The target is a NUDIX hydrolase from Vagococcus.

Target sequence: MLDIYNDKREKTGRFFSRGQQLGAGDYQLAASVALINDRSQCLLTRRHPMKKMGLMWELPGGAVELAETSQRAAIREIQEEVGYLITQPLGLLGTTRYDELALLTDVFIHYTEVELETLVLQQDEVVEARCCSFDLIAQMNEAGQVTPFDWLACQMVKEHLKDRAFSQK

Starting nanobody, numbered sequentially along the chain: EVQLVESGGGVVQPGGSLRLSCVASRIDIKFSVMAWYRQTPGNQRDWLATIFRLGDTFYADSVKGRFTVSRDNAKNTVYLQMNSLRPEDTALYYCRDLIRGYWGQGTLVTVSS

Predicted complex (target, then binder):
């Protein structure tokens, strides 16, 4: 069972089962983490083809479970999916909303250098991982290869990085 | 509401060919990513092929070189061309809209001598 959220990212007190379709105004909450290196590249993971949206690229992340904060979910999911351990608090950038999938996503950022060869990809969940520039992410999205909800999250991250660079002039 | 209707299944001899169709209604596949799966009795569904919006395709190793996925956006239809069929290809074949997760009802392919 998972919490149902409203369009303001507030728990409604109602619950749903994984895979159940939600009605208008009801949302599932997920968390995604942008791991950003010094070259402003973002780690993406490729979904196993048996999963919903198989072979699409996304930020590491997943559903926020009962009695779990979105930050805990983000840390848990990245450890599970790619074997990367986060030991410090994550920066929350904000929340995106993708109505067609009834999905709210808390978007976190973490600045780090990821060595792809050290990752341990979760069998049956992740088939590939890649550090991508935002230009490459946009090309992948134009081809339909990025999940729509994490395309929104990537746009939020890109705007954040643009603002940060401007402020450091 | 959203419907995916597969057709083109049937009985064929080993080495034969079939072309499956999946017609969508109430969604525009031009904006979606489509895939084919199959299922034998008592087993989980197996992924076969995916076609992305701009035509990039990916295949499971078991069917690579024998099956070809394609799309006709004007007809809102996805195809699976199956060549060099083998008895182990006998299964119920499903198409799927990957963005929203909808499944078709399936079409039966039987490969037997």
């Amino acid at each position: 069972m998972l919490d149902i959220y409203n369009d303001k990212r507030e728990k409604t007190g109602r619950f749903f089962s994984r895979g159940q379709q939600l009605g208008a105004g009801d949302y599932q909450l997920a968390a995604s983490v942008a791991l950003i290196n010094d070259r402003s590249q973002c780690l993406l993971t490729r979904r196993h083809p048996m999963k919903k949206m198989g072979l699409m690229w996304e930020l590491p992340g997943g559903a926020v479970e009962l009695a779990e904060t979105s930050q805990r979910a983000a840390i848990r999911e990245i450890q599970e999916e790619v074997g990367y351990l986060i030991t410090q608090p994550l920066g929350l950038l904000g929340t995106t909303r993708y109505d067609e999938l009834a999905l709210l996503t808390d978007v976190f950022i973490h600045y780090t250098e990821v060595e792809l060869e050290t990752l341990v990809l979760q069998q049956d969940e992740v088939v590939e991982a890649r550090c991508c520039s935002f230009d490459l992410i946009a090309q992948m999205n134009e081809a339909g290869q990025v999940t729509p909800f994490d395309w929104l999250a990537c746009q939020m991250v890109k705007e954040h990085l643009k603002d940060r660079a401007f402020s450091q002039k | 509401e959203v419907q995916l209707v597969e057709s083109g299944g049937g009985v064929v001899q080993p080495g034969g060919s079939l072309r499956l169709s999946c017609v969508a209604s109430r969604i525009d596949i031009k904006f979606s990513v489509m895939a084919w799966y199959r299922q034998t009795p008592g087993n989980q569904r197996d992924w076969l092929a995916t076609i992305f919006r701009l035509g990039d395709t990916f295949y499971a190793d078991s069917v690579k070189g024998r099956f070809t996925v394609s799309r006709d956006n004007a007809k809102n239809t996805v195809y699976l061309q199956m060549n060099s069929l083998r008895p182990e290809d006998t299964a119920l074949y499903y198409c799927r809209d990957l963005i929203r997760g909808y499944w078709g009802q399936g079409t039966l392919v039987t490969v037997s001598s």

All structures and binding outcomes here are computational predictions, and none comes from an assay.

With I99H in CDR3, the binder is predicted to bind less avidly than the starting nanobody, which remains the reference, the best design so far. I99 packs against target M56, and the histidine keeps that contact while also reaching target P148. Both partners are nonpolar, so a polar ring probably suits them less well than an aliphatic chain.

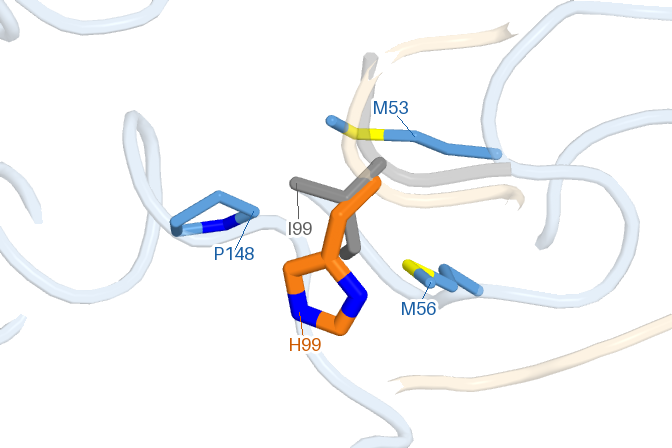
I99H beside target M53, M56 and P148, with the old side chain gray, the new one orange and target residues blue. Each close-up shows one of several predicted models, with close polar atoms joined by dashes; the text goes by what most predictions agree on, which may be fewer bonds.

L54M, in CDR2: no predicted change in binding, so the reference stands. The leucine rests on E142 and A143 in a target helix, the methionine on A143 alone. Nearby, binder F52 trades target G144 for M56. Either hydrophobic chain seems adequate to cover the small alanine.

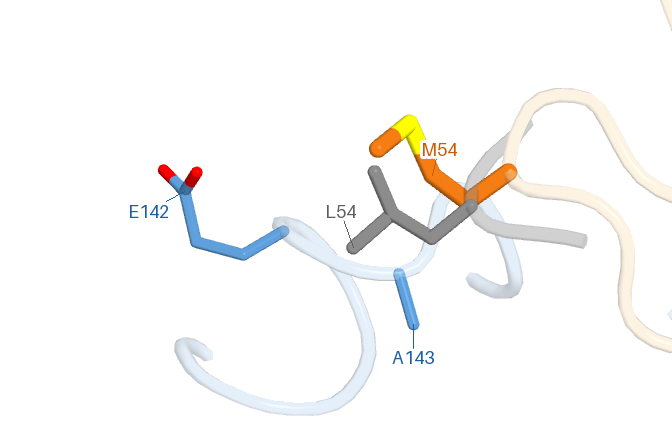
L54M with target E142 and A143.

The modeled complex suggests that F52N, also in CDR2, greatly loosens binding. The reference's F52 lies across target L55, G144 and Q145, bridging a strand and a loop. With asparagine, no reliable binding arrangement emerges, probably because a small polar amide cannot replace the broad nonpolar face of the ring.

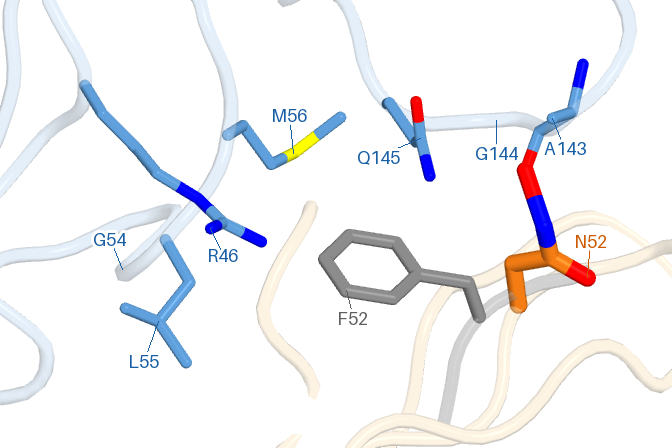
F52N near target L55, G144 and Q145.

With L98Q in CDR3, the binder is expected to bind more avidly, and this design becomes the reference. The leucine only grazes target K52, M53, G54 and M56, whereas Q98 forms a backbone-to-backbone hydrogen bond with target M53. Binder R96 now hydrogen-bonds to the backbone of target M50 and leans on K52, while binder F52 loses target G144. Since the new bond at 98 involves no side chain, glutamine may act indirectly, letting CDR3 settle against the target loop.

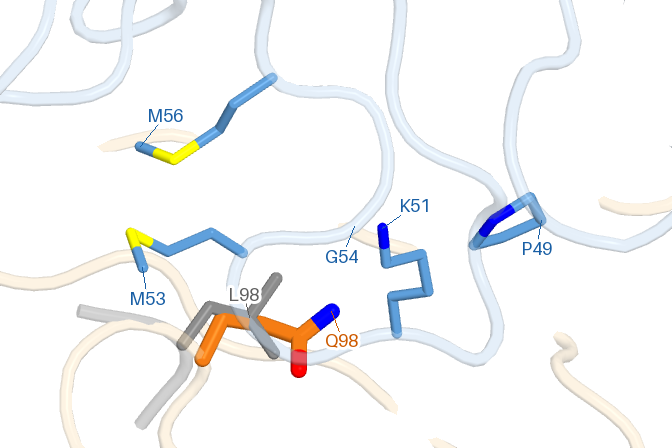
L98Q beside target K51, M53 and G54.

F58Y, in the binder's framework: essentially no change in predicted binding, and F58 stays. Tyrosine preserves the ring's packing on target R46 and L55 and adds a hydrogen bond to R46, while binder R96 loses its bond to target M50. These changes may cancel, or an exposed hydrogen bond may be worth little in competition with water.

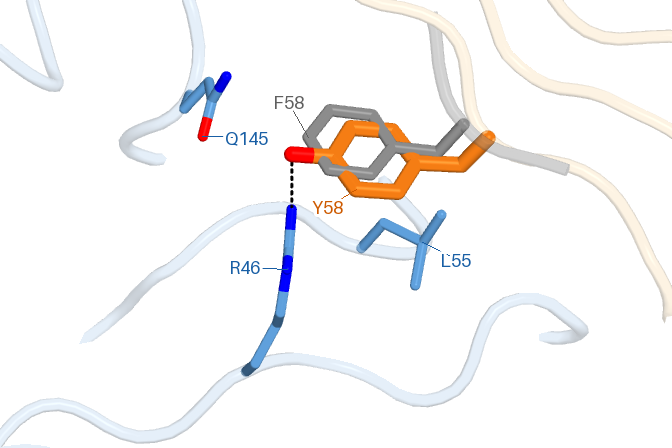
F58Y with target R46, L55 and Q145.

Modeling suggests that L54F and R96Y together bind far more loosely than the reference. Binder L54 covers target A143, and R96, in CDR3, holds the target loop at M50 and K52. The double mutant has no dependable docked structure, so the effects of the two new rings cannot be separated here.

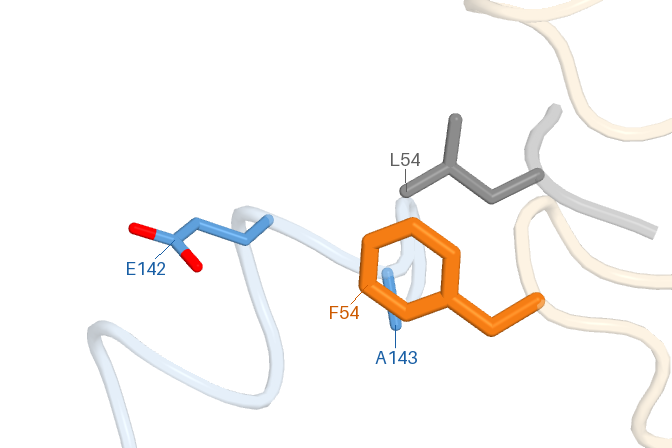
L54F beside target E142 and A143.

With R96W alone, the binder is predicted to bind much less avidly. Again the model finds no convincing placement on the target. Arginine can lie along target K52 and still offer its polar tip to the backbone of M50, a combination that a rigid, bulky indole is unlikely to reproduce.

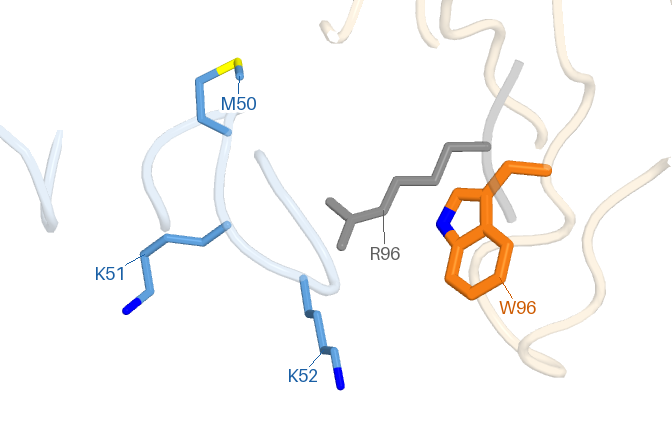
R96W with target M50, K51 and K52.

F52L: a much worse binder by prediction. In the reference, F52 packs on target L55 and Q145, and with leucine the complex cannot be placed with any assurance. As leucine is also nonpolar, the position appears to need the ring's size or flat shape as well as its hydrophobicity.

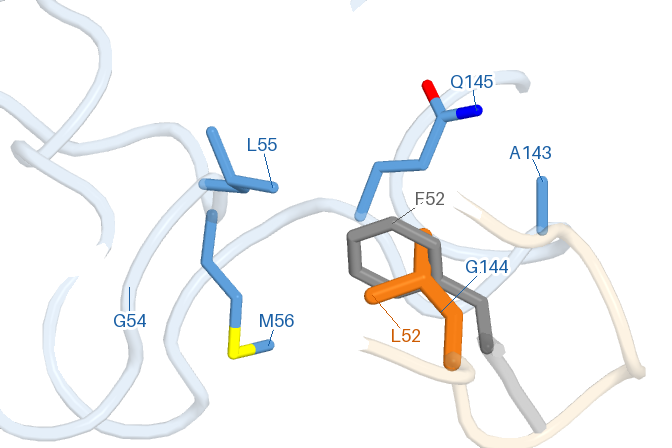
F52L near target L55, M56 and Q145.

The modeled complex suggests that R53K in CDR2, together with I99M, tightens binding, and both mutations enter the reference. R53 hydrogen-bonds to the backbone of target N141, whereas K53 lies against target G144. M99 keeps the isoleucine's contacts with target M53 and M56 and extends to P148, a nonpolar patch suited to a flexible hydrophobic chain. This design alone cannot show which mutation matters.

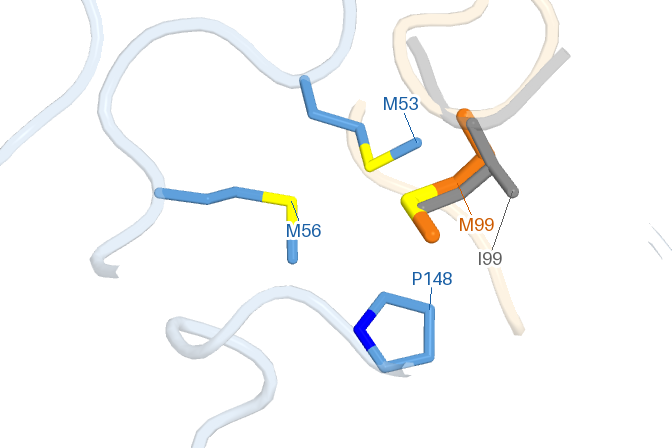
I99M with target M53, M56 and P148.

With K53A and Q98L, the binder is expected to bind far less avidly. Alanine gives up the lysine's packing on target G144 and finds no lasting contact. L98 retains the backbone bond to target M53, so that bond does not require glutamine. The shortened side chain and the reversal of an earlier gain could both contribute.

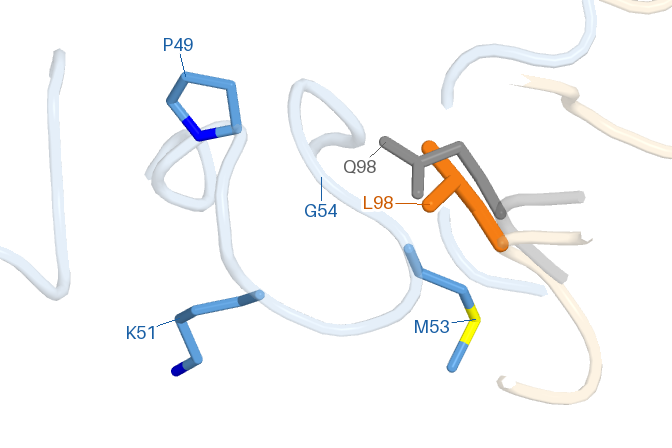
Q98L beside target K51, M53 and G54.

V33P, in CDR1: a better binder by prediction, and the new reference. Valine and proline alike only brush target M56 and G144, so their own contacts do not explain the gain. Binder K53 now also packs on target A143. Proline restricts the backbone and may help position the neighboring CDR2.

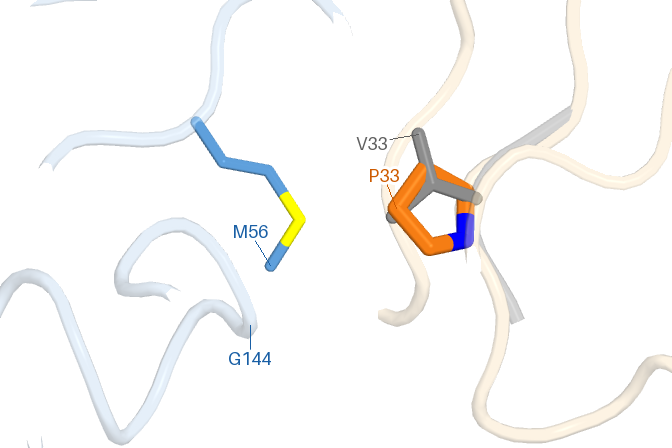
V33P with target M56 and G144.

The model indicates that F52V loosens binding sharply. The reference's ring covers target L55, M56 and Q145, while valine merely skims A143 and G144. The losses spread, as binder K53 leaves target A143, binder F58 leaves target R46, and binder M99 leaves target M56. F52 therefore seems to support the fit of the surrounding interface.

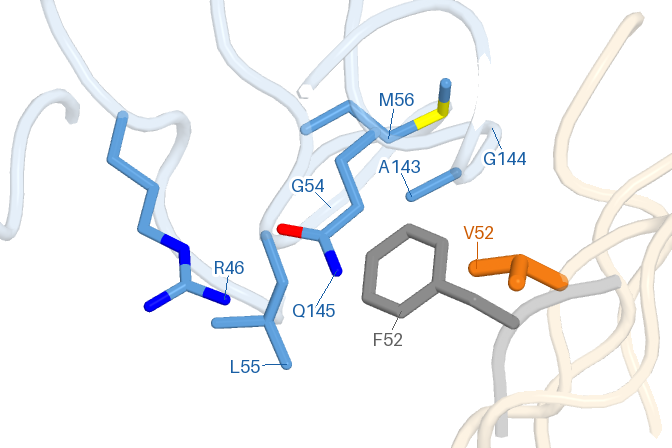
F52V near target L55, M56, A143, G144 and Q145.

With R96Y on its own, the binder is predicted to bind much less avidly. Tyrosine loses the hydrogen bond to target M50 and hardly reaches K52. New packing of binder T50 on target L55, and of binder Q98 on target G54, does not compensate. This mutation could by itself account for the earlier result with L54F.

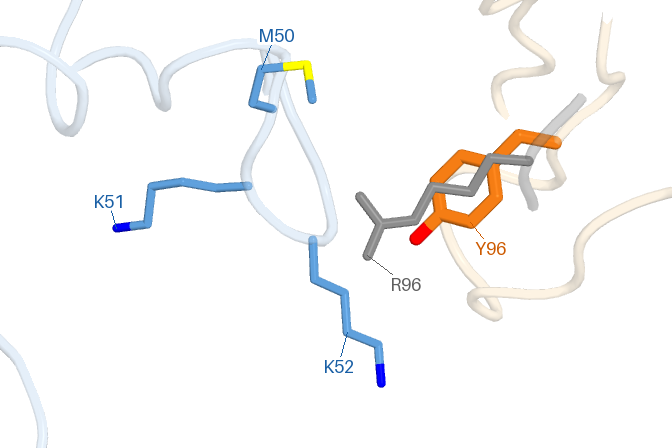
R96Y with target M50, K51 and K52.

Q98T: no appreciable change in modeled binding, so Q98 stays. Threonine makes the same backbone bond to target M53. Both polar residues serve here, and leucine fares worse even though it can form that bond, which suggests that a modest polar side chain is more comfortable beside this loop.

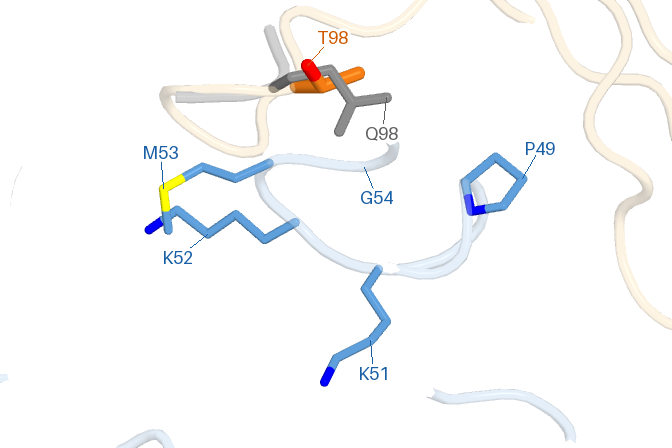
Q98T beside target K52, M53 and G54.

The modeled complex suggests that K53N with L54W greatly loosens binding. W54 still packs on target A143, as leucine does, but N53 has no stable contact in place of the lysine's on target A143 and G144. Like alanine, asparagine may be too short, though neither is tested alone and the bulky tryptophan may share the cost.

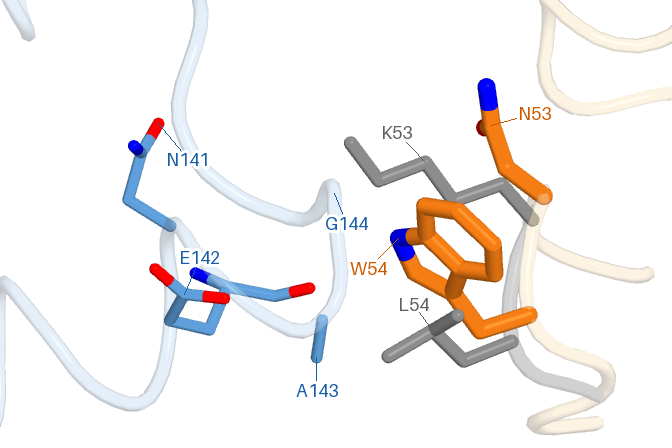
K53N and L54W with target E142, A143 and G144.

With D56E in CDR2 and Q98H, the binder is expected to bind far less avidly. E56 keeps the aspartate's hydrogen bond to target Q145. H98 keeps the main-chain bond to target M53, adds hydrogen bonds to the backbone of K51, M53 and G54, and packs on K52 and M53. Binder M99, however, loses target M56. The richer contacts do not explain the drop, and either mutation could be shifting the fit.

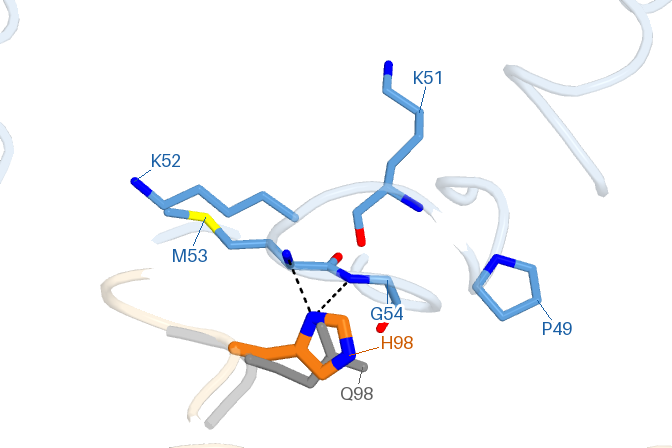
Q98H beside target K51, K52, M53 and G54.

L54W with F58Y: a worse binder by prediction. Both keep their packing, while W54 adds a hydrogen bond to the backbone of target E142 and Y58 bonds to target R46 and Q145. Since F58Y is neutral on an earlier reference, tryptophan is the likelier burden, though the contacts do not show why. The drop is milder than with K53N and L54W, hinting that the lysine matters.

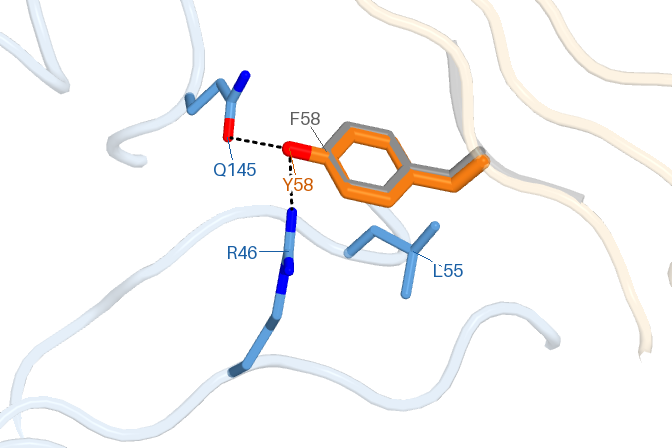
F58Y with target R46, L55 and Q145.

The model suggests that M99I leaves binding about the same as the reference, which keeps M99. Isoleucine covers the same target M53, M56 and P148. Binder R100 gains a salt bridge to target E100, and binder R96 loses its bond to target M50. With these two side chains interchangeable here, R53K is the likelier source of the gain from R53K with I99M.

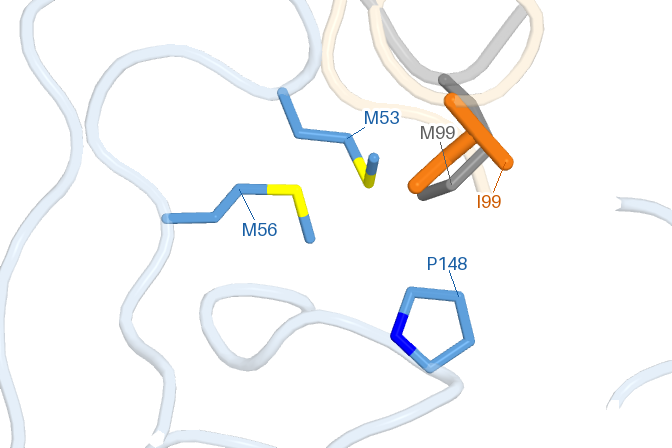
M99I with target M53, M56 and P148.

The best design overall carries V33P, R53K, L98Q and I99M. It is predicted to bind far better than the starting nanobody, and its interface is modeled with confidence.

Final sequence: EVQLVESGGGVVQPGGSLRLSCVASRIDIKFSPMAWYRQTPGNQRDWLATIFKLGDTFYADSVKGRFTVSRDNAKNTVYLQMNSLRPEDTALYYCRDQMRGYWGQGTLVTVSS

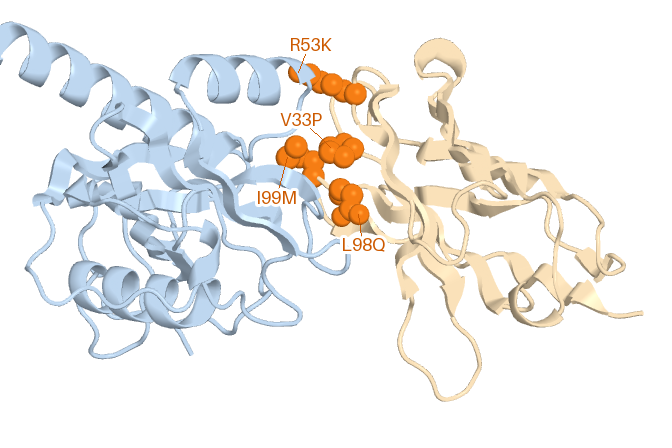
The final complex, with the target pale blue, the binder pale orange and the side chains that differ from the start as orange spheres.

For this target, the predictions favor a nonpolar center built on binder F52, which covers target L55, M56 and Q145. Beside it they favor phenylalanine or tyrosine at binder position 58, against target R46 and L55, and methionine or isoleucine at 99, against target M53, M56 and P148. Along target A143 and G144, they favor lysine at binder position 53 and leucine or methionine at 54, with proline nearby at 33.

At the target loop from P49 to G54, they favor arginine at binder position 96 and glutamine or threonine at 98, where the binder's backbone pairs with target M53. Binder Y37 on target P49 and M50, and binder W47 on target P49 and L55, complete the interface but are never varied. Binder D56 bonds to target Q145 and is never varied alone.

The predictions disfavor smaller side chains at binder position 52, aromatic rings at 96 and histidine at 99. Short residues at 53 and large rings at 54 are also suspect, on evidence from paired mutations only. Extra hydrogen bonds are a poor guide, since several designs gain them with no improvement in predicted binding.